Side-chain substitutions in a minibinder against an HxlR family regulator

The target was an HxlR family transcriptional regulator from Thermodesulfobacteriota, or possibly one domain of it: MISRCGVKELEGKSYRCFFELTLQVIGGKWKPIILYHLSQEKVLRFGALKKSMPGITQRMLTKQLRELEADRLVLREAYNEVPPRVEYSLTELGESLIPIFLEMKEWGIRYEQCVAGEVITGDGYESVEVSSSLADERG

The starting design was a minibinder of 91 residues: DEEEEKEELIERYKNFLEKLMKLAGKKYPKLYNILKKYYNYISNLDNKSYKELKEIFDMEFDQLYEFILSELEKKGDEEKIEEFEELFEER

A model of the two together, with the target as the first chain:
Amino acid sequence: MISRCGVKELEGKSYRCFFELTLQVIGGKWKPIILYHLSQEKVLRFGALKKSMPGITQRMLTKQLRELEADRLVLREAYNEVPPRVEYSLTELGESLIPIFLEMKEWGIRYEQCVAGEVITGDGYESVEVSSSLADERG
Amino acid sequence: DEEEEKEELIERYKNFLEKLMKLAGKKYPKLYNILKKYYNYISNLDNKSYKELKEIFDMEFDQLYEFILSELEKKGDEEKIEEFEELFEER
């Protein structure tokens, strides 16, 4: 457990605190969404996952899933039937993230209510964007 | 018309599967055989509507992609994987 200036190493990941480790494992544009969908459904086919995430390519989704599999968060099962299919589910370790995702979802609900509460008119939403610094806190 | 569009959809997907089968070739006979069985399977879907086939093929296109990648990764053939990736990207 030796680190220079507090830097730790784990399977090619370098981090100073555990929050950084968590972000390297489940962070990014797609991984939290993938894990959340898998937490809501016990098993999802690759095609169903891709359909639920507009804009992701086959190659990008595969890359994300391979990284999640390497980090022991998802299970992959390929079936040689006709038509062929590949299914994904959470491991026990992946399932341990469910309370975290529920809190993230709850925060998103509270955030939406807060922002919507500040916008009184149905068509006036755009005018609030100019005076707000909410974008300073990026994920 | 819808019947003509349905026949074109099936034929286009069959042509795509033929390209995949050629790429699998003799090197990957198990993959070739699965693709051939799938080719024959879609030839027997003519009792489905155009809308049903489009939804099925959209989903199965993605499933087939990931299945092929999963099989080729077991073999460690990164060059062949990239060749398959390029075929799927052409669509």

The site on the target combined a nonpolar loop (V82, P83, P84), a patch formed by F46, T62, V86 and Y88, and basic residues including R45, K50, R59, R66 and R76. Binder helix 2 lay against the loop, helix 3 crossed the patch, and helix 4 faced the target's R59.

All structures and outcomes described here were computed, not measured. Each variant was made from the best design so far, called the template, and compared with it.

1. M59I, in binder helix 3, performed about as well as the template in silico. Methionine had rested against the target's G47 and A48; the shorter, branched isoleucine kept G47 and met K51 in place of A48. One nonpolar contact appeared to compensate for another, and the substitution was not retained.

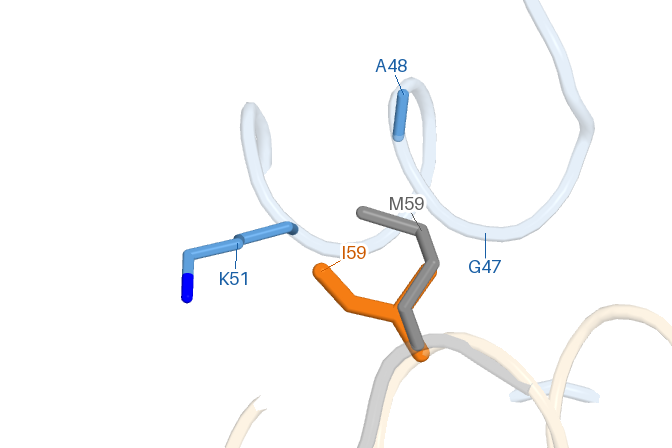
M59I beside target G47, A48 and K51, with the old side chain in gray, the new one in orange and the target's residues in blue. Throughout, dashed lines are the polar contacts of just the one model drawn; some don't hold up in repeat predictions, and the text doesn't count them.

2. L64G, also in helix 3, underperformed by a wide margin in silico and was discarded. Leucine had only grazed the target's P84, and glycine made no lasting contact. So small a loss hardly explained the result. Glycine favors helices poorly and leaves a gap where leucine stood, so it may have unsettled the helix that supplied most of the interface.

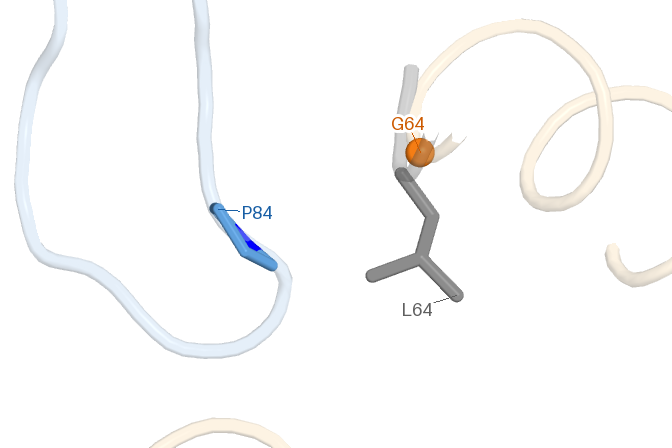
L64G and target P84.

3. With E66D, in the middle of helix 3, the variant fell far below the template in silico. Glutamate had lain against the target's F46, V86 and Y88, hydrogen-bonded to T62 and Y88, and formed a salt bridge with R66. Aspartate kept the F46 contact and the bonds to Y88 and R66, and added a salt bridge with R76, but lost the T62 bond and the packing against V86 and Y88. The charge was unchanged, which suggested that glutamate's extra methylene supplied necessary reach. E66 stayed.

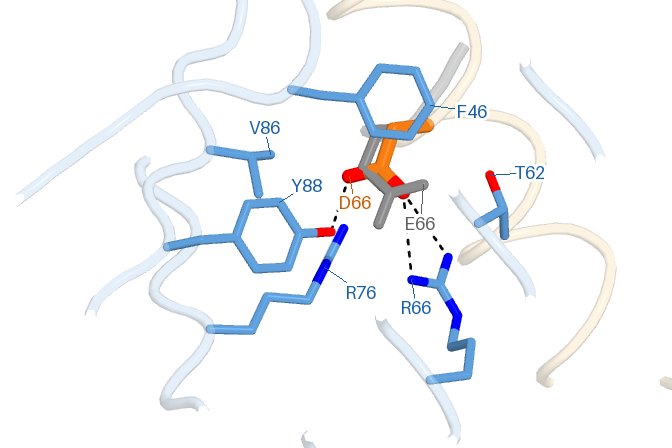
E66D among target F46, T62, R66, R76, V86 and Y88.

4. Y41Q, in helix 2, outperformed the template in silico. Tyrosine had covered the target's V82 and P83, whereas glutamine touched only V82. Elsewhere, binder I34 and L64 gained contact with the target's P84, and binder F67 with its A78. A slimmer side chain may have let the loop settle differently, but the same gains had accompanied M59I without benefit, so the contacts did not fully explain the improvement. This variant became the template.

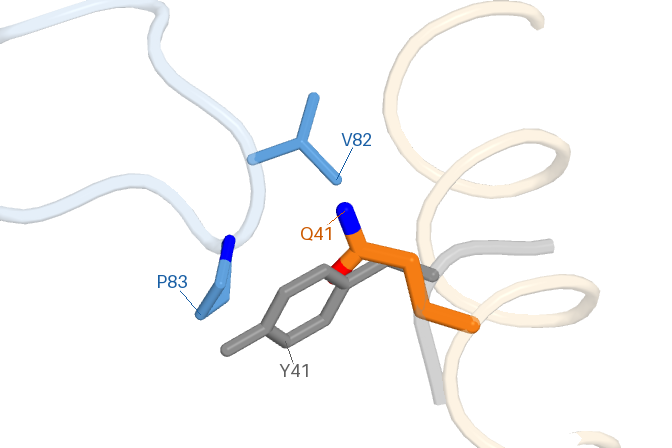
Y41Q against target V82 and P83.

5. The helix 4 substitution E89M underperformed in silico and was set aside. Glutamate had formed a salt bridge with the target's R59, while the uncharged methionine found no stable partner. Binder Q63 also lost its hydrogen bonds to the backbone of target F46 and G47. Removing an acid from beside the arginine was the simplest explanation, although those more distant losses may have contributed.

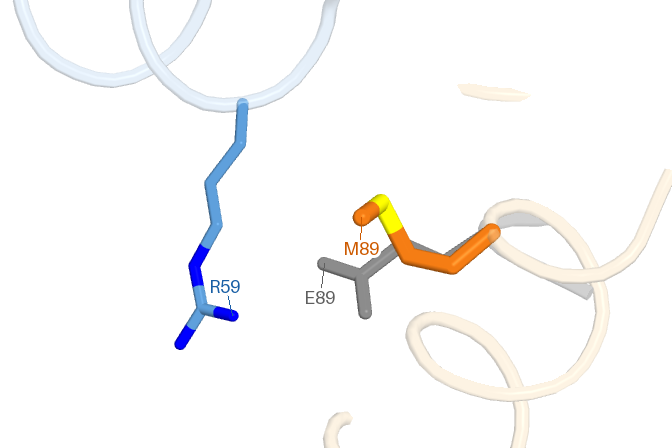
E89M and target R59.

6. E66G and F67M, made together in helix 3, underperformed severely in silico. No binding arrangement could be predicted with confidence, so the new contacts were unknown. In the template, E66 had held its polar network with the target's T62, R66 and Y88, and F67 had fitted against the target's A78, N80, P84 and V86. Removing one side chain and exchanging a rigid ring for a flexible chain plausibly disrupted the center of the interface. The shares of the two substitutions could not be separated, and neither was kept.

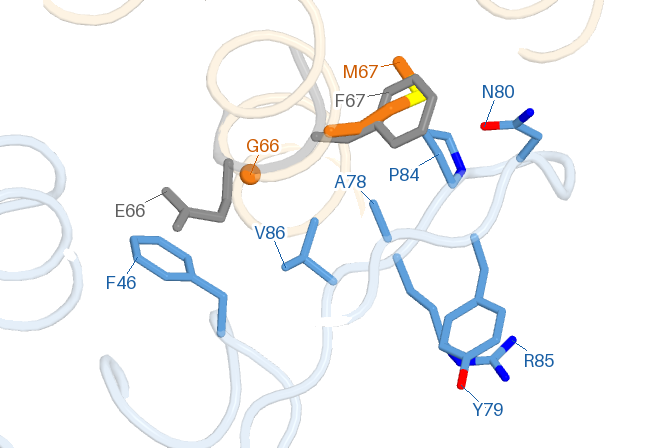
E66G and F67M laid onto the earlier design's pose, with target F46, A78, Y79, N80, P84, R85 and V86.

7. Q63D, in helix 3, gave a variant that outperformed the template in silico. Glutamine had leaned on the target's R45 and R85 and hydrogen-bonded to the backbone of its F46 and G47. Aspartate preserved all of this and added a salt bridge with R45. A carboxylate can accept hydrogen bonds from backbone amides while pairing with a neighboring arginine, and this double role probably accounted for the gain. D63 was carried forward.

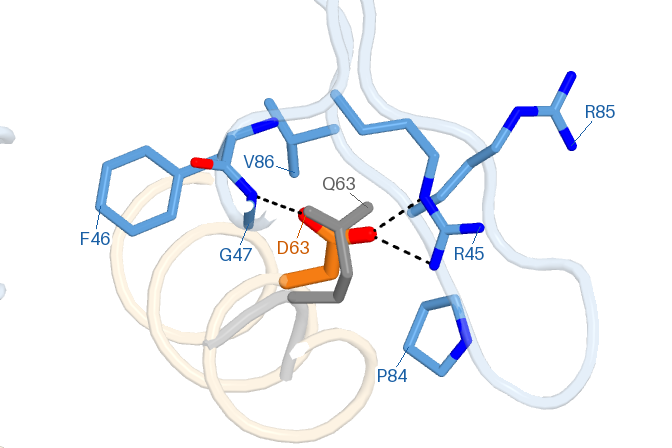
Q63D with target R45, F46, G47, P84, R85 and V86.

8. Y65T, in helix 3, underperformed the template in silico and was dropped. The tyrosine had packed against the target's F46 and Q58. Threonine offered a hydrogen bond to Q58 but no longer reached F46, and the adjacent binder E66 lost its bond to target T62 and its packing on Y88. The broad ring seemed to be worth more than the new polar contact, perhaps partly because it steadied its neighbor.

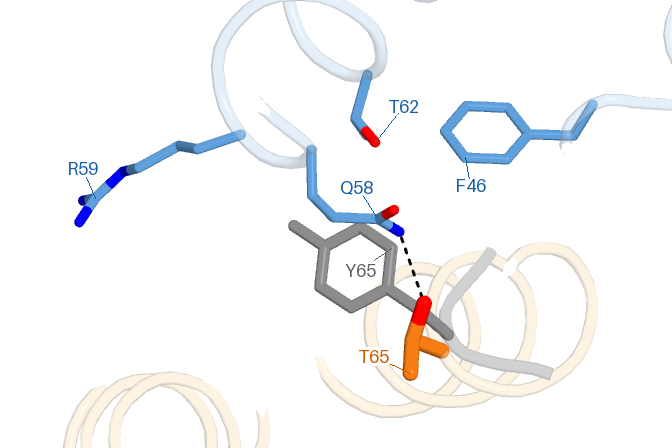
Y65T near target F46, Q58, R59 and T62.

9. The E66S variant underperformed in silico. Serine still touched the target's F46 and V86 and hydrogen-bonded to Y88, but lacked glutamate's bond to T62 and its salt bridge with R66. A short, neutral side chain apparently could do only part of the work at this position, and the template kept its glutamate.

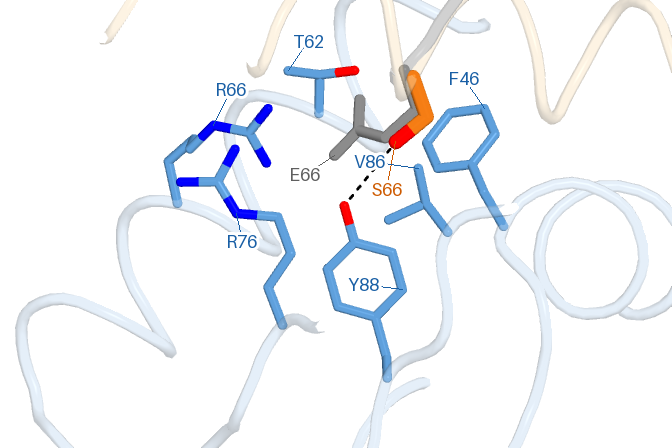
E66S among target F46, T62, R66, R76, V86 and Y88.

10. E60F, in helix 3, underperformed heavily in silico and was not adopted. Both side chains lay against the target's P83, so the ring added no new partner. Binder I34 lost contact with target P84, binder K37 with V82, and binder M59 with R45, although binder Y38 gained P84. The bulky ring may have disturbed the fit around the loop, and the substitution also removed an acid near the target's R45.

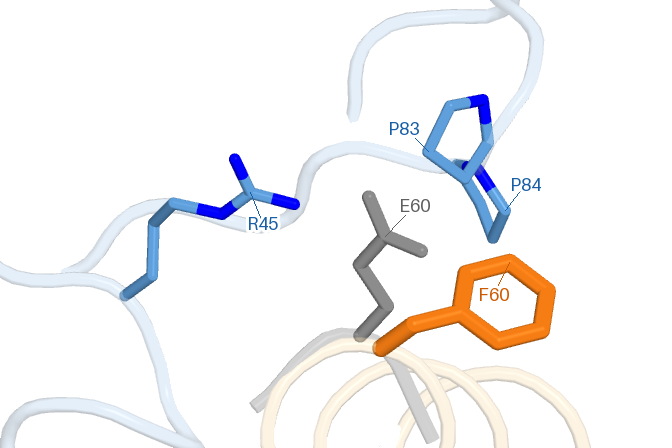
E60F beside target R45, P83 and P84.

11. I56Y in helix 3 and E85Q in helix 4 together outperformed the template in silico. Binder I56 had made no lasting contact with the target, and tyrosine only brushed its P83. Binder E85 had rested against the target's R59, in this template without a salt bridge; glutamine kept that contact and added a hydrogen bond. Binder E60 also gained a salt bridge with target R45, and binder D63 a hydrogen bond to the backbone of target V86. Any of these might have helped, and neither substitution was tested alone. Both entered the template.

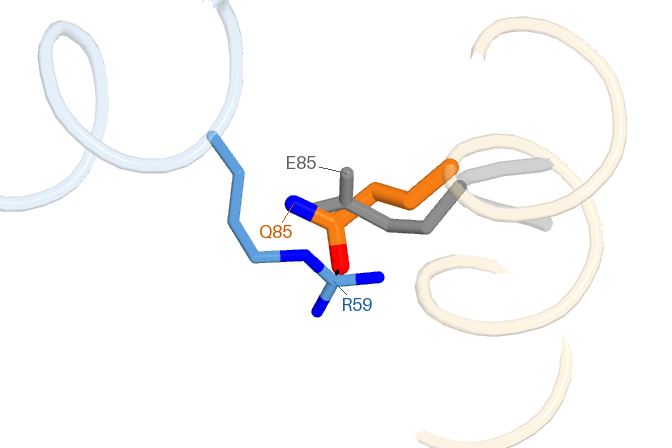
E85Q and target R59.

12. E66I left the variant far behind the template in silico. Isoleucine packed against the target's F46, T62 and V86 but could form neither the hydrogen bonds to T62 and Y88 nor the salt bridge with R66. Nonpolar contact evidently did not replace that network. Taken with aspartate and serine, the result suggested that the position needed both length and a carboxylate, and E66 remained.

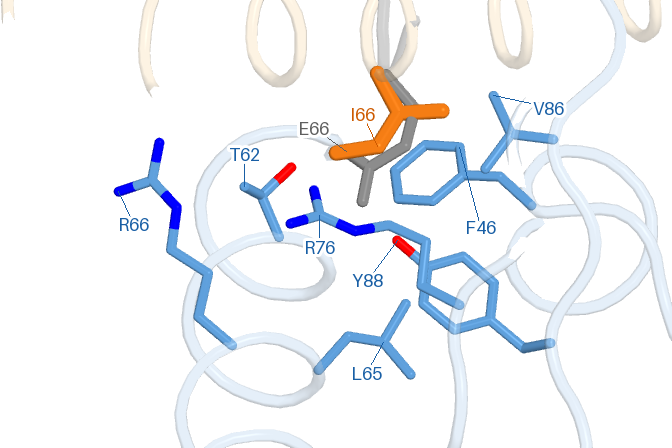
E66I among target F46, T62, L65, R66, R76, V86 and Y88.

13. D62A, in helix 3, roughly matched the template in silico. Aspartate had touched the target's F46, G47 and K50 and hydrogen-bonded to Q58, while alanine retained only F46. Those additional contacts seemed to contribute little on balance, or alanine's strong preference for helices may have offset their loss. The template was unchanged.

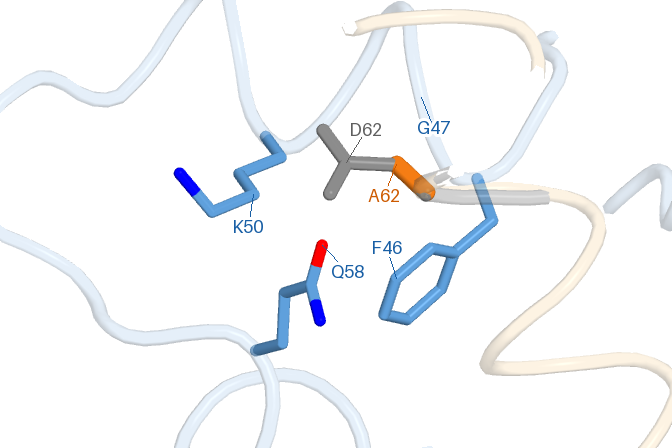
D62A with target F46, G47, K50 and Q58.

14. K37N, in helix 2, made no appreciable difference in silico and was not taken up. Lysine and asparagine both rested on the target's V82. Since valine offers a charge no partner, the contact probably depended on simple proximity, which either side chain could provide.

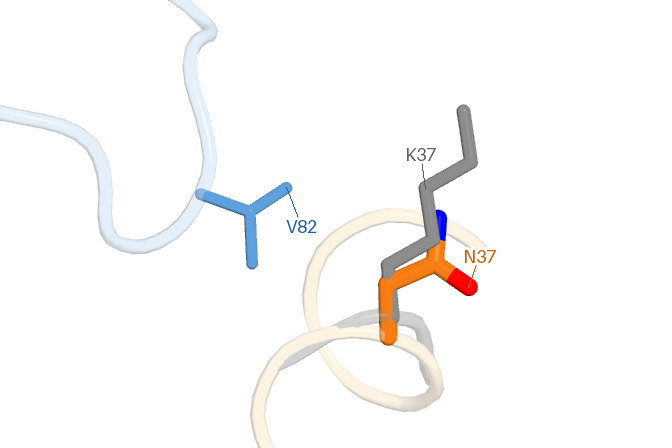
K37N against target V82.

15. With Y39K, also in helix 2, the variant ran about level with the template in silico. Neither side chain made persistent contact with the target, which was consistent with the indifference to so different a chemistry. Y39 was retained.

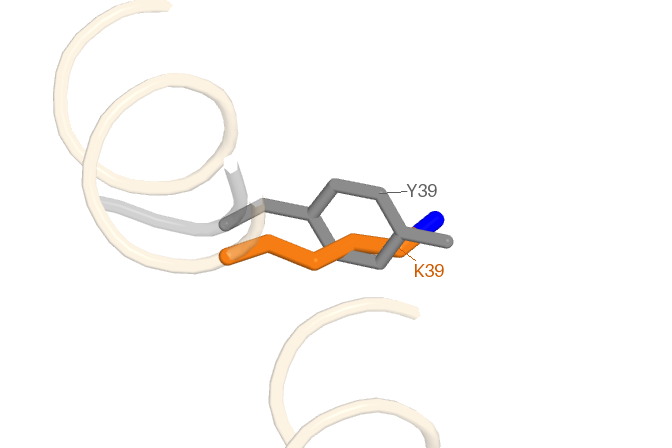
Y39K, with no target residue close enough to be drawn.

16. Q41H, in helix 2, performed on a par with the template in silico. Histidine touched the target's V82 just as glutamine had, and binder I34 lost contact with target P84 at no evident cost. Both residues are polar and smaller than the original tyrosine, which may have been what suited this position. Q41 stayed in place.

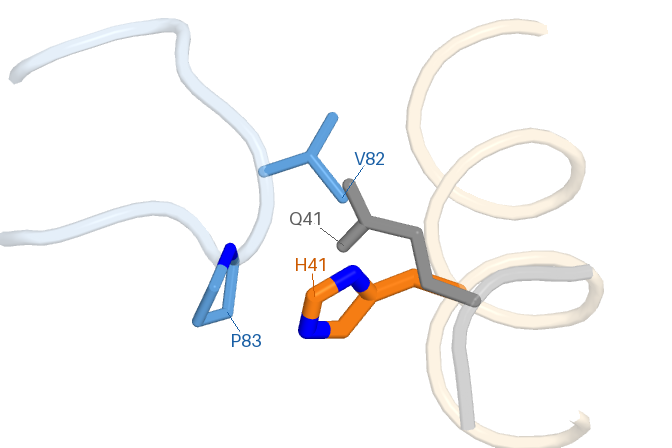
Q41H beside target V82 and P83.

The best design overall was variant 11, which carried Y41Q, I56Y, Q63D and E85Q. It far outperformed the starting design in silico, and its interface was predicted with confidence.

Its sequence was: DEEEEKEELIERYKNFLEKLMKLAGKKYPKLYNILKKYYNQISNLDNKSYKELKEYFDMEFDDLYEFILSELEKKGDEEKIEEFQELFEER

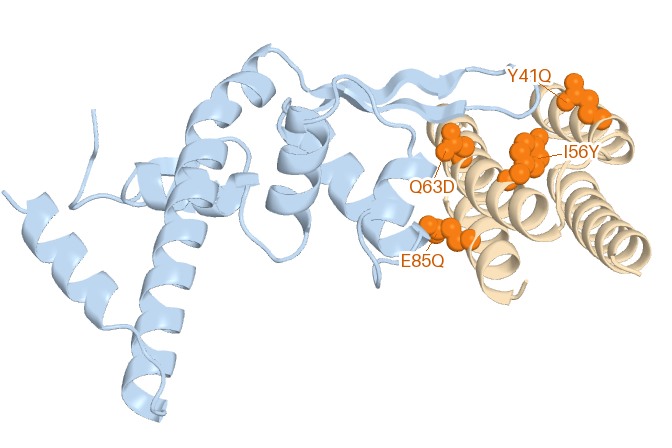
The whole final complex, with the target in pale blue, the binder in pale orange and the side chains that differ from the start as orange spheres.

The predictions favored a binder whose helix 3 carried the interface, with acids of the right length placed against a basic surface. Glutamate was preferred at binder position 66, where it joined the target's T62, R66 and Y88, and aspartate at 63, where it engaged the target's R45 and nearby backbone. Tyrosine at 65 covered the target's F46, and leucine at 64 probably supported the helix. Phenylalanine at 67 lay against the target's Y79, N80 and P84, though its importance was never isolated.

Around this center, the predictions favored glutamate at binder positions 60 and 89, facing the target's R45 and R59 respectively, and glutamine or histidine at 41, beside its V82. Tyrosine at 56 and glutamine at 85 were supported only as a pair. Binder positions 37, 39, 59 and 62 tolerated the one alternative tried at each. The changes to avoid, as computed, were a shorter or nonpolar residue at 66, glycine at 64, loss of the ring at 65, a bulky aromatic at 60 and removal of the acid at 89.